Mutating a minibinder against an Actinoplanes anti-sigma factor antagonist

The target is an anti-sigma factor antagonist from Actinoplanes.

Target sequence: MNTYAVAQDDDLDALVVTPLADLDRDVAEEIRPALMSAAGAGRDVVVDLHAVHLIDSAGLGLLVRAHREAKRHGAQLSLAEPSRFVQTVLHTMRLDGVFSVVGSRSGPG

Starting binder sequence: MSIDYDALSKEELDQFFRAVGEALEELVEIFEGESDPKKLLEYVKELQKFMEKLAKSLGGKNEDAYEYFKEKIEELIERLQ

In silico complex, binder last:
């Protein structure tokens, strides 16, 4: 049973990592090997947050580390469909300019 | 892009203050030793100022969660000095 999915998106020319639950410590640790491998591959990575309402410090830390890894390899890490709550955290911490955000959800997230 | 903090429920605002405080600890751990210490300290202090102003603008309705954040950020500033 997976708490995330990984797929190639030919239209984006990117690897898409999709958490299937809120990004807490347990979910972040399960995703870490796949996300960091994708980020280190020199290809653009999209983290699809459509199933994520809340993010905690471990989840955010993972996204930042993956972004740094992607940047080291000349690639970009983007966040898709962040909830209103996730957008609020990112904006407040001035991380919305660090990640490329694609599509966003309205309402309580 | 603007954020309407008043659109968040009281419960969401409580989670927000706590999450930002804890996430900031994580970011400091990630960047401590790799980033210019002066720039990292400046970032933390600017966030402290912003969050204090935000808490005041919300009329104190999330006082416990803001105090949790405040304790976290004060501890971080002391560590980075």
């Amino acid at each position: 049973m997976n708490t995330y999915a990984v797929a190639q998106d030919d239209d984006l020319d990117a690897l898409v990592v999709t958490p299937l639950a809120d990004l807490d410590r347990d979910v972040a640790e399960e995703i870490r090997p796949a996300l960091m491998s994708a980020a280190g591959a020199g290809r653009d990575v999209v983290v699809d947050l459509h199933a994520v309402h809340l993010i905690d410090s471990a989840g955010l830390g993972l996204l930042v580390r993956a972004h740094r890894e992607a940047k080291r390899h000349g690639a970009q890490l983007s966040l898709a469909e962040p909830s209103r709550f996730v957008q609020t955290v990112l904006h407040t911490m001035r991380l919305d300019g660090v990640f490329s955000v694609v599509g966003s959800r309205s309402g309580p997230g | 892009m603007s954020i309407d903090y008043d659109a968040l429920s009281k419960e969401e605002l409580d989670q927000f203050f706590r999450a930002v405080g804890e996430a900031l600890e994580e970011l400091v751990e990630i960047f401590e030793g790799e980033s210019d210490p002066k720039k990292l300290l400046e970032y933390v202090k600017e966030l402290q100022k912003f969050m204090e102003k935000l808490a005041k603008s919300l009329g104190g309705k999330n006082e416990d969660a803001y105090e949790y954040f405040k304790e976290k950020i004060e501890e971080l500033i002391e560590r980075l000095q």

All structures and binding effects here are model predictions, and experiments could show otherwise.

The first candidate is p.Ile3Arg/p.Phe16Gln. In the starting design, the initial parent, loop residue Ile3 rests on target Thr88 and His91, and Phe16 in helix 1 covers target Thr88, Val89 and Thr92. This variant is predicted to bind far worse. No reliable pose emerges, possibly because two hydrophobic contacts turn polar together.

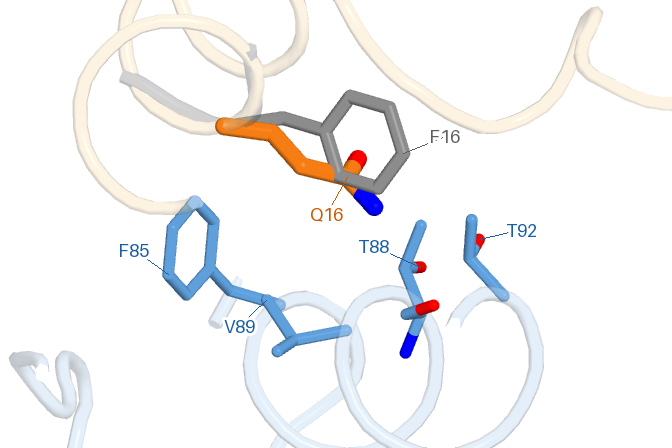
p.Phe16Gln overlaid on the parent's pose, old side chain gray and new orange, with target Phe85, Thr88, Val89 and Thr92 in blue. In every panel, a dashed line is a polar contact in that particular model; a bond that most other predictions lack is treated as absent in the text.

Candidate p.Met1Gln/p.Val20Tyr changes Met1, which grazes target Gln87 and His91, and helix 1's Val20, which meets target Met93. Binding drops sharply, per the model. The binder's placement becomes uncertain; tyrosine may be too large for valine's space.

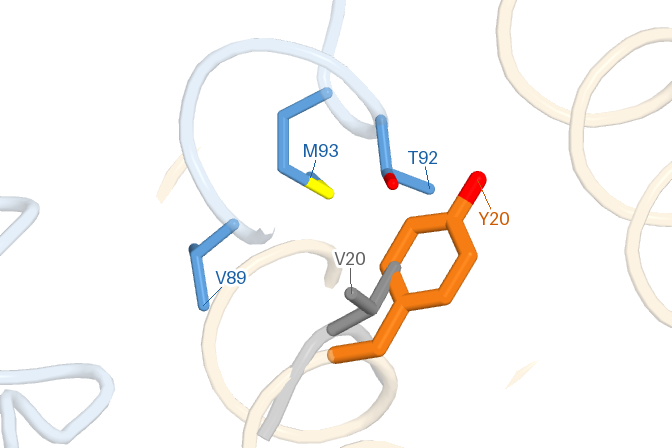
p.Val20Tyr beside target Val89, Thr92 and Met93.

In p.Ile30Tyr/p.Glu34Asp, both sites are on helix 1: Ile30 contacts target Gly61, Val64, Arg65 and Arg68, and Glu34 forms a salt bridge with that Arg68. Predicted affinity holds about steady, and the parent stays. Tyr30 keeps all but the Gly61 contact, Asp34 keeps the bridge, and binder Ala7 settles against target Arg84. This patch apparently accommodates a ring and a shorter acid.

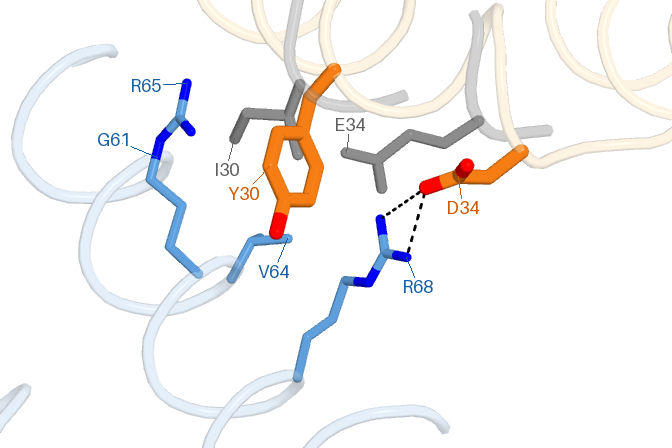
p.Ile30Tyr/p.Glu34Asp with target Gly61, Val64, Arg65 and Arg68.

Next, p.Val20Ser/p.Glu46Gln replaces the valine on target Met93 and a helix 2 glutamate that brushes target Arg94. Computed affinity moves downward. Ser20 hardly reaches Met93, and Gln46 has no lasting contact. Target Met93 also trades binder Ala23 for Leu47. A small polar serine probably covers the methionine poorly.

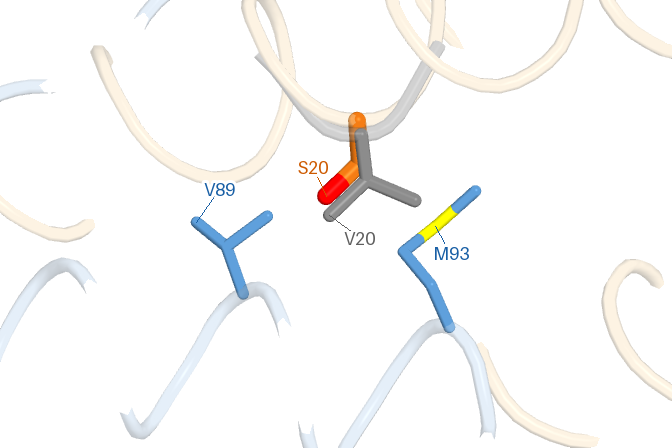
p.Val20Ser near target Val89 and Met93.

Candidate p.Tyr5Leu/p.Ala7Glu/p.Glu46Asp alters loop residue Tyr5, which lies on target Thr88 and hydrogen-bonds to Thr92, plus light contacts from Ala7 to target Arg84 and Glu46 to target Arg94. Predicted binding trails the parent's by far. Glu7 gains a salt bridge to Arg84, but Leu5 only skims Thr88 and Asp46 disengages. Losing tyrosine's ring and hydroxyl plausibly outweighs the new charge pair.

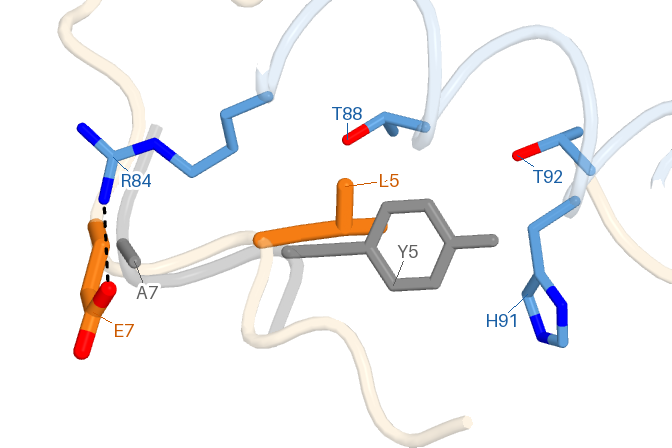
p.Tyr5Leu/p.Ala7Glu with target Arg84, Thr88, His91 and Thr92.

Candidate p.Phe16Arg/p.Glu26Arg/p.Ile30Val spans helix 1. Phe16 covers target Thr88, Val89 and Thr92, Glu26 pairs with target Arg65, and Ile30 sits on the patch around target Val64. Predicted affinity is flagged as steeply down. There is no dependable pose. Burying a charge at position 16 and facing Arg65 with another arginine could both contribute.

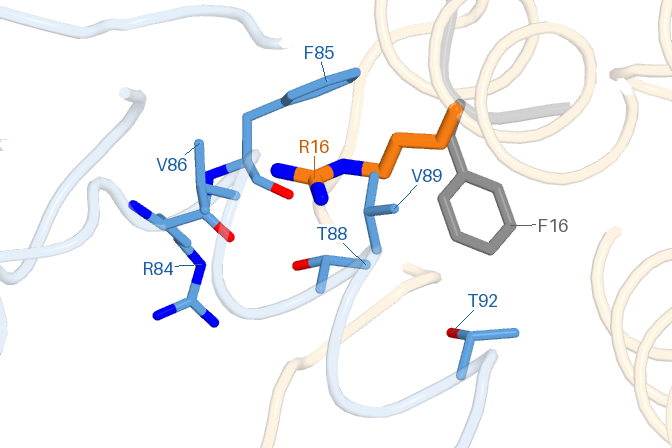
p.Phe16Arg overlaid on the parent's pose, near target Phe85, Thr88, Val89 and Thr92.

In p.Leu8Lys/p.Glu46Ala, the outgoing loop leucine leans on target Arg84 and Thr88, and the glutamate grazes target Arg94. The modelled interface binds much worse. Its geometry is unresolved, though a lysine near Arg84 might replace packing with repulsion.

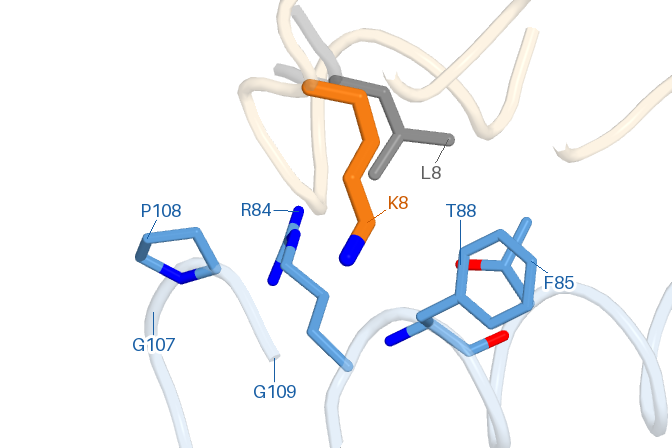
p.Leu8Lys overlaid on the parent's pose, near target Arg84, Phe85 and Thr88.

Candidate p.Asp4Glu/p.Tyr43Glu/p.Phe50Tyr changes a loop aspartate with no steady contact and two helix 2 residues. Tyr43 presses on target Met93 and hydrogen-bonds to its backbone, while Phe50 meets target Thr92. Binding falls, per the model. Glu4 brushes target Arg84 and Tyr50 stays on Thr92, but Glu43 loses contact, making it the likeliest cause.

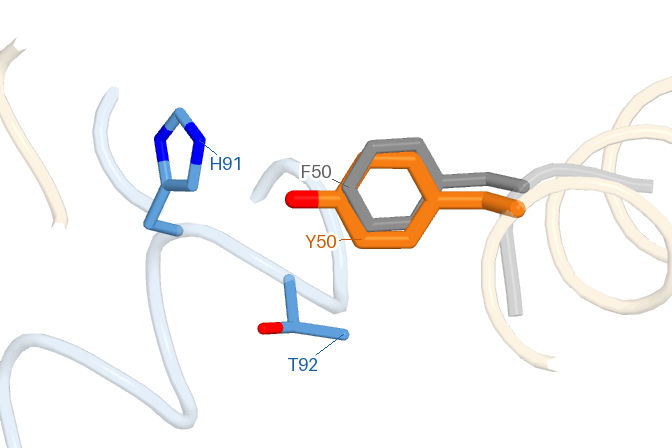
p.Phe50Tyr beside target His91 and Thr92.

With p.Ala7Leu/p.Val20Ala, the sites are Ala7, lightly touching target Arg84, and Val20, against target Met93. Predicted affinity declines. Leu7 adds no firmer contact, Ala20 scarcely reaches Met93, and that methionine again trades binder Ala23 for Leu47. The resemblance to the serine variant suggests that position 20 needs valine's bulk.

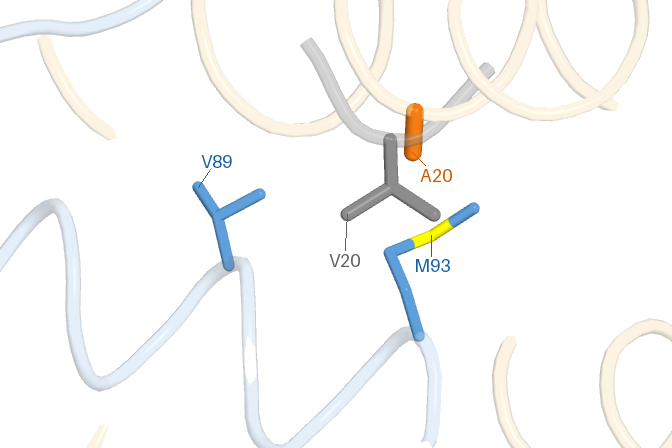
p.Val20Ala near target Val89 and Met93.

Candidate p.Met1Asn/p.Ile30Thr replaces Met1, at the edge of target Gln87 and His91, and Ile30, on target Gly61, Val64, Arg65 and Arg68. Computed affinity moves far downward. Asn1 skims His91. Thr30 hydrogen-bonds to Arg65 and keeps Arg68 but leaves Gly61 and Val64, so the polar bond seems a poor substitute for nonpolar coverage.

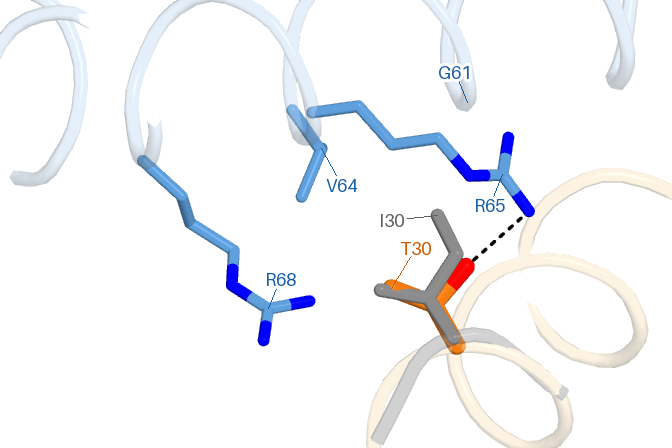
p.Ile30Thr with target Gly61, Val64, Arg65 and Arg68.

In p.Gln15Arg/p.Phe50His, helix 1's Gln15 starts against target Phe85, and Phe50 against target Thr92. Predicted binding surpasses the parent's, and this candidate becomes the parent. Arg15 reaches target Leu54 as well as Phe85, His50 only grazes Thr92, and binder Ala7 closes on target Arg84. Arginine's longer chain may supply extra packing, although neither mutation is tested alone.

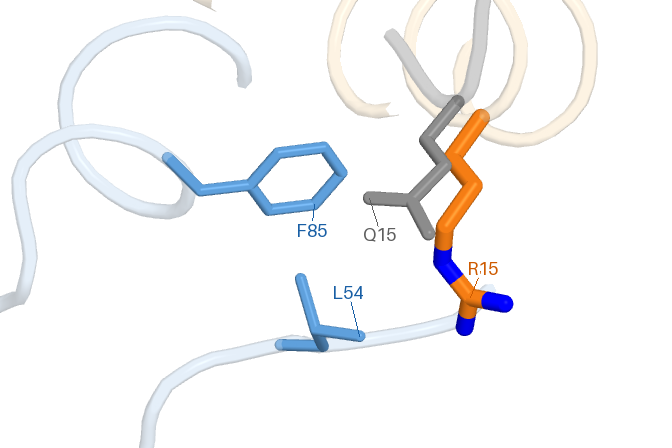
p.Gln15Arg beside target Leu54 and Phe85.

Candidate p.Tyr43His/p.Glu46Asp changes Tyr43, which now lies across target Met93 and Arg94 with its backbone hydrogen bond intact, and Glu46, just touching Arg94. The predicted affinity flag reads down. Asp46 keeps its faint contact, while His43 has no stable one. Histidine is probably too short to stand in for tyrosine.

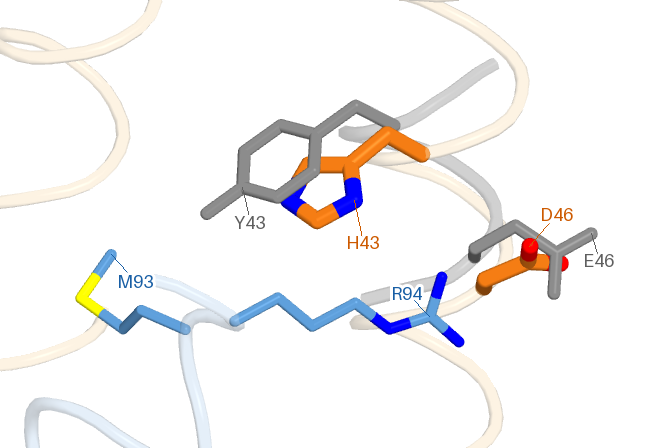
p.Tyr43His/p.Glu46Asp with target Met93 and Arg94.

Next is p.Tyr5Arg/p.Ile30Arg, replacing the tyrosine on target Thr88 and Thr92 and the isoleucine on target Gly61, Val64, Arg65 and Arg68. The variant is expected to bind far worse. It cannot be placed reliably; lost tyrosine contacts and a positive charge between two target arginines are both plausible causes.

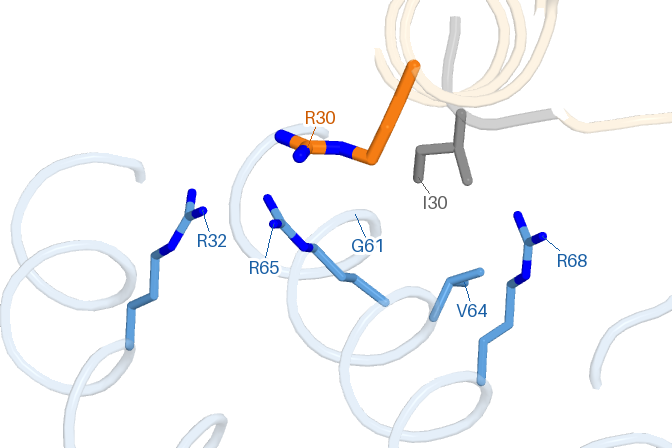
p.Ile30Arg near target Gly61, Val64, Arg65 and Arg68.

Candidate p.Ala23Glu/p.Tyr43Ser alters helix 1's Ala23, tucked against target Ser57 and Met93, and Tyr43, on target Met93 and Arg94. Modelled binding drops steeply. No trustworthy pose remains. Glutamate may crowd a tight site, and serine likely cannot reach the target backbone.

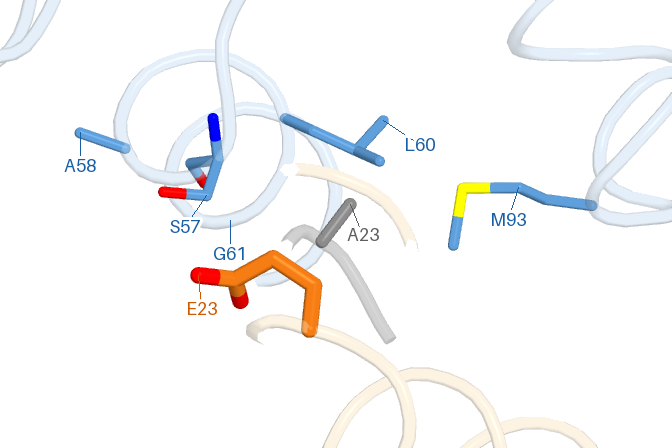
p.Ala23Glu among target Ser57, Ala58, Leu60, Gly61 and Met93.

In p.Leu24Phe/p.Ile30Gln, helix 1's Leu24 starts on target Met93, and Ile30 on the patch around target Val64. Predicted affinity declines. Phe24 retains Met93, while Gln30 contacts target Val64 and Arg65 and hydrogen-bonds to Arg68 and the Gly61 backbone. Binder Glu12 and Phe16 gain target Phe85, but binder Leu8 and Leu47 lose target Arg84 and Thr92, respectively. These mixed changes do not clearly explain the result.

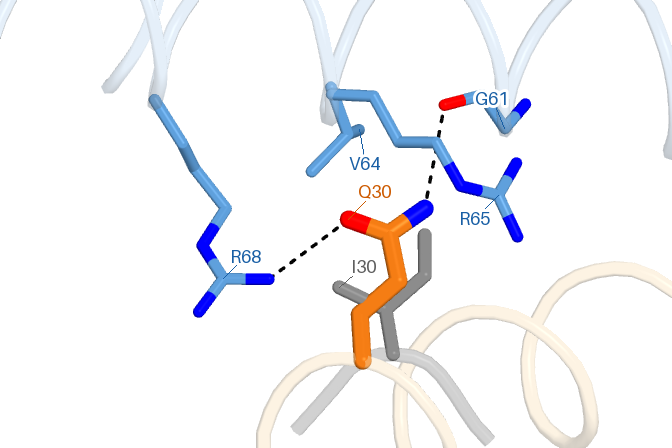
p.Ile30Gln with target Gly61, Val64, Arg65 and Arg68.

Candidate p.Ile3Gln/p.Val20Phe replaces Ile3, here on target His91, and Val20, on target Met93. Computed affinity moves sharply downward. The pose is uncertain, as with tyrosine at position 20, suggesting that a ring does not fit, though losing Ile3 may also matter.

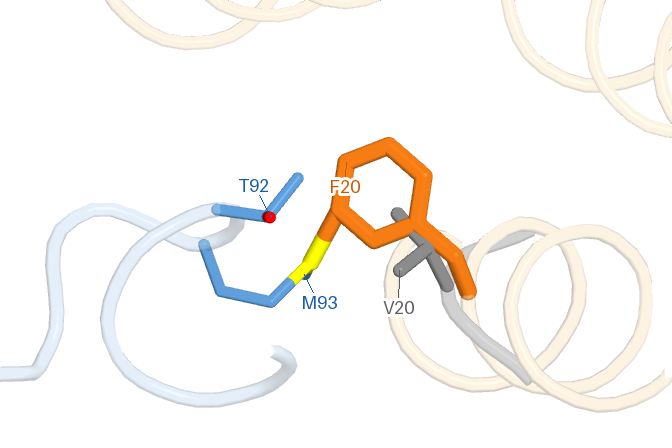
p.Val20Phe beside target Thr92 and Met93.

With p.Ala23Gly/p.Glu71Lys, the sites are Ala23, against target Ser57 and Met93, and helix 3's Glu71, which has no steady target contact. Predicted binding exceeds the parent's, and both mutations carry forward. Gly23 lightly touches target Ser57, Leu60 and Met93, and Lys71 stays unengaged. Binder Glu12 and Phe16 gain target Phe85, while binder Leu24 and Tyr43 lose target Met93 and Arg94, respectively. Removing a methyl may let helix 1 resettle, but the charge reversal could also contribute.

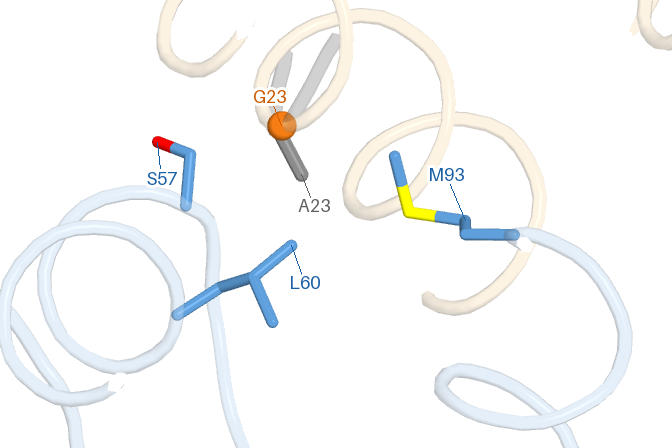
p.Ala23Gly near target Ser57, Leu60 and Met93.

Candidate p.Met1Ser/p.Phe31Tyr/p.Leu47Ile changes Met1, now on target His91, helix 1's Phe31, on target Val64 and Arg68, and helix 2's Leu47, on target Thr92. Predicted affinity is flagged as up, making this the parent. Ser1 lets go, Tyr31 keeps both partners, Ile47 shifts to target Met93 and Arg94, and binder Leu24 regains Met93. Closer packing around the methionine may explain the gain, though no mutation is isolated.

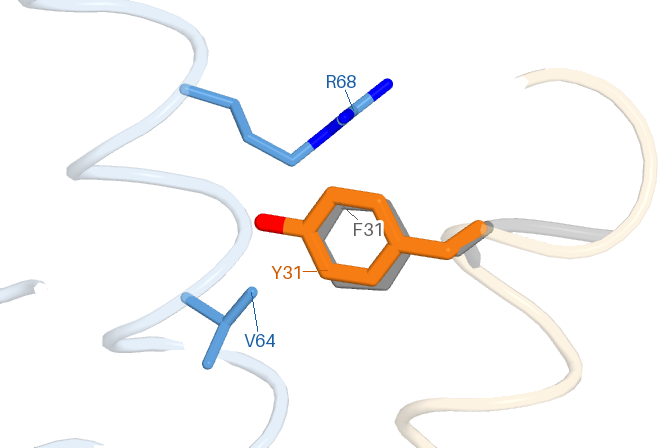
p.Phe31Tyr beside target Val64 and Arg68.

In p.Ile30Asp/p.Tyr43Leu, Ile30 starts on target Val64, Arg65 and Arg68, and Tyr43 on target Met93 and Arg94. The variant is predicted to bind far worse and is set aside. No convincing pose forms. Aspartate probably covers Val64 poorly despite the nearby arginines, and leucine cannot make tyrosine's hydrogen bond.

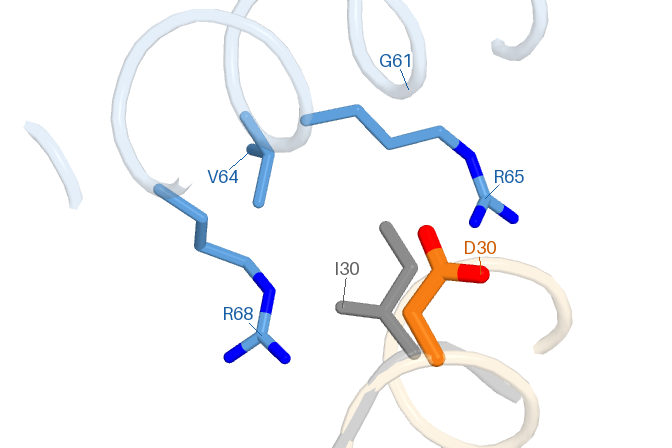
p.Ile30Asp overlaid on the parent's pose, with target Gly61, Val64, Arg65 and Arg68.

The best design overall carries p.Met1Ser/p.Gln15Arg/p.Ala23Gly/p.Phe31Tyr/p.Leu47Ile/p.Phe50His/p.Glu71Lys. It is predicted to bind far better than the start, with a confidently modelled interface.

Final binder sequence: SSIDYDALSKEELDRFFRAVGEGLEELVEIYEGESDPKKLLEYVKEIQKHMEKLAKSLGGKNEDAYEYFKKKIEELIERLQ

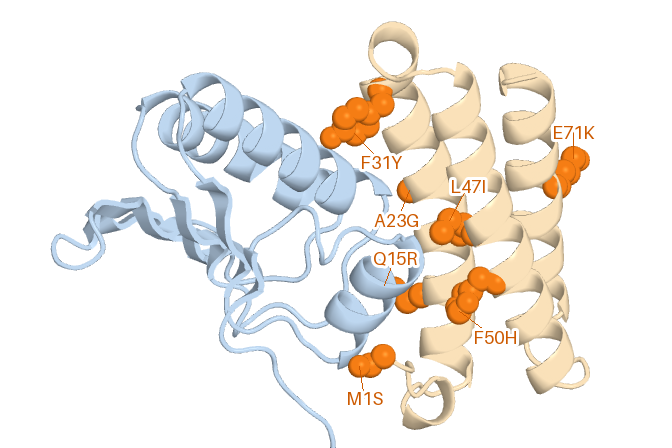
The final complex, target pale blue and binder pale orange, with side chains that differ from the start as orange spheres.

The predictions favor a binder that surrounds target Met93 with Val20, Leu24, Leu27 and Ile47, while Tyr43 hydrogen-bonds to its backbone. Binder position 20 appears to want a medium hydrophobic side chain, and position 23 a tiny residue. Along the target's stretch from Arg84 to Thr92, the favored binder offers hydrophobic Ile3, Leu8 and Phe16, a hydrogen-bonding Tyr5, and a long Arg15 that also reaches target Leu54. At target Val64, Arg65 and Arg68, it places bulky nonpolar or aromatic residues at positions 30 and 31, flanked by acids at 26 and 34.

Since every candidate combines mutations, these preferences are inferences. The predictions disfavor shrinking Val20 or making it aromatic, replacing Tyr5 or Tyr43, and putting charged or strongly polar side chains at binder positions 3, 8, 16 or 30, even where new hydrogen bonds result.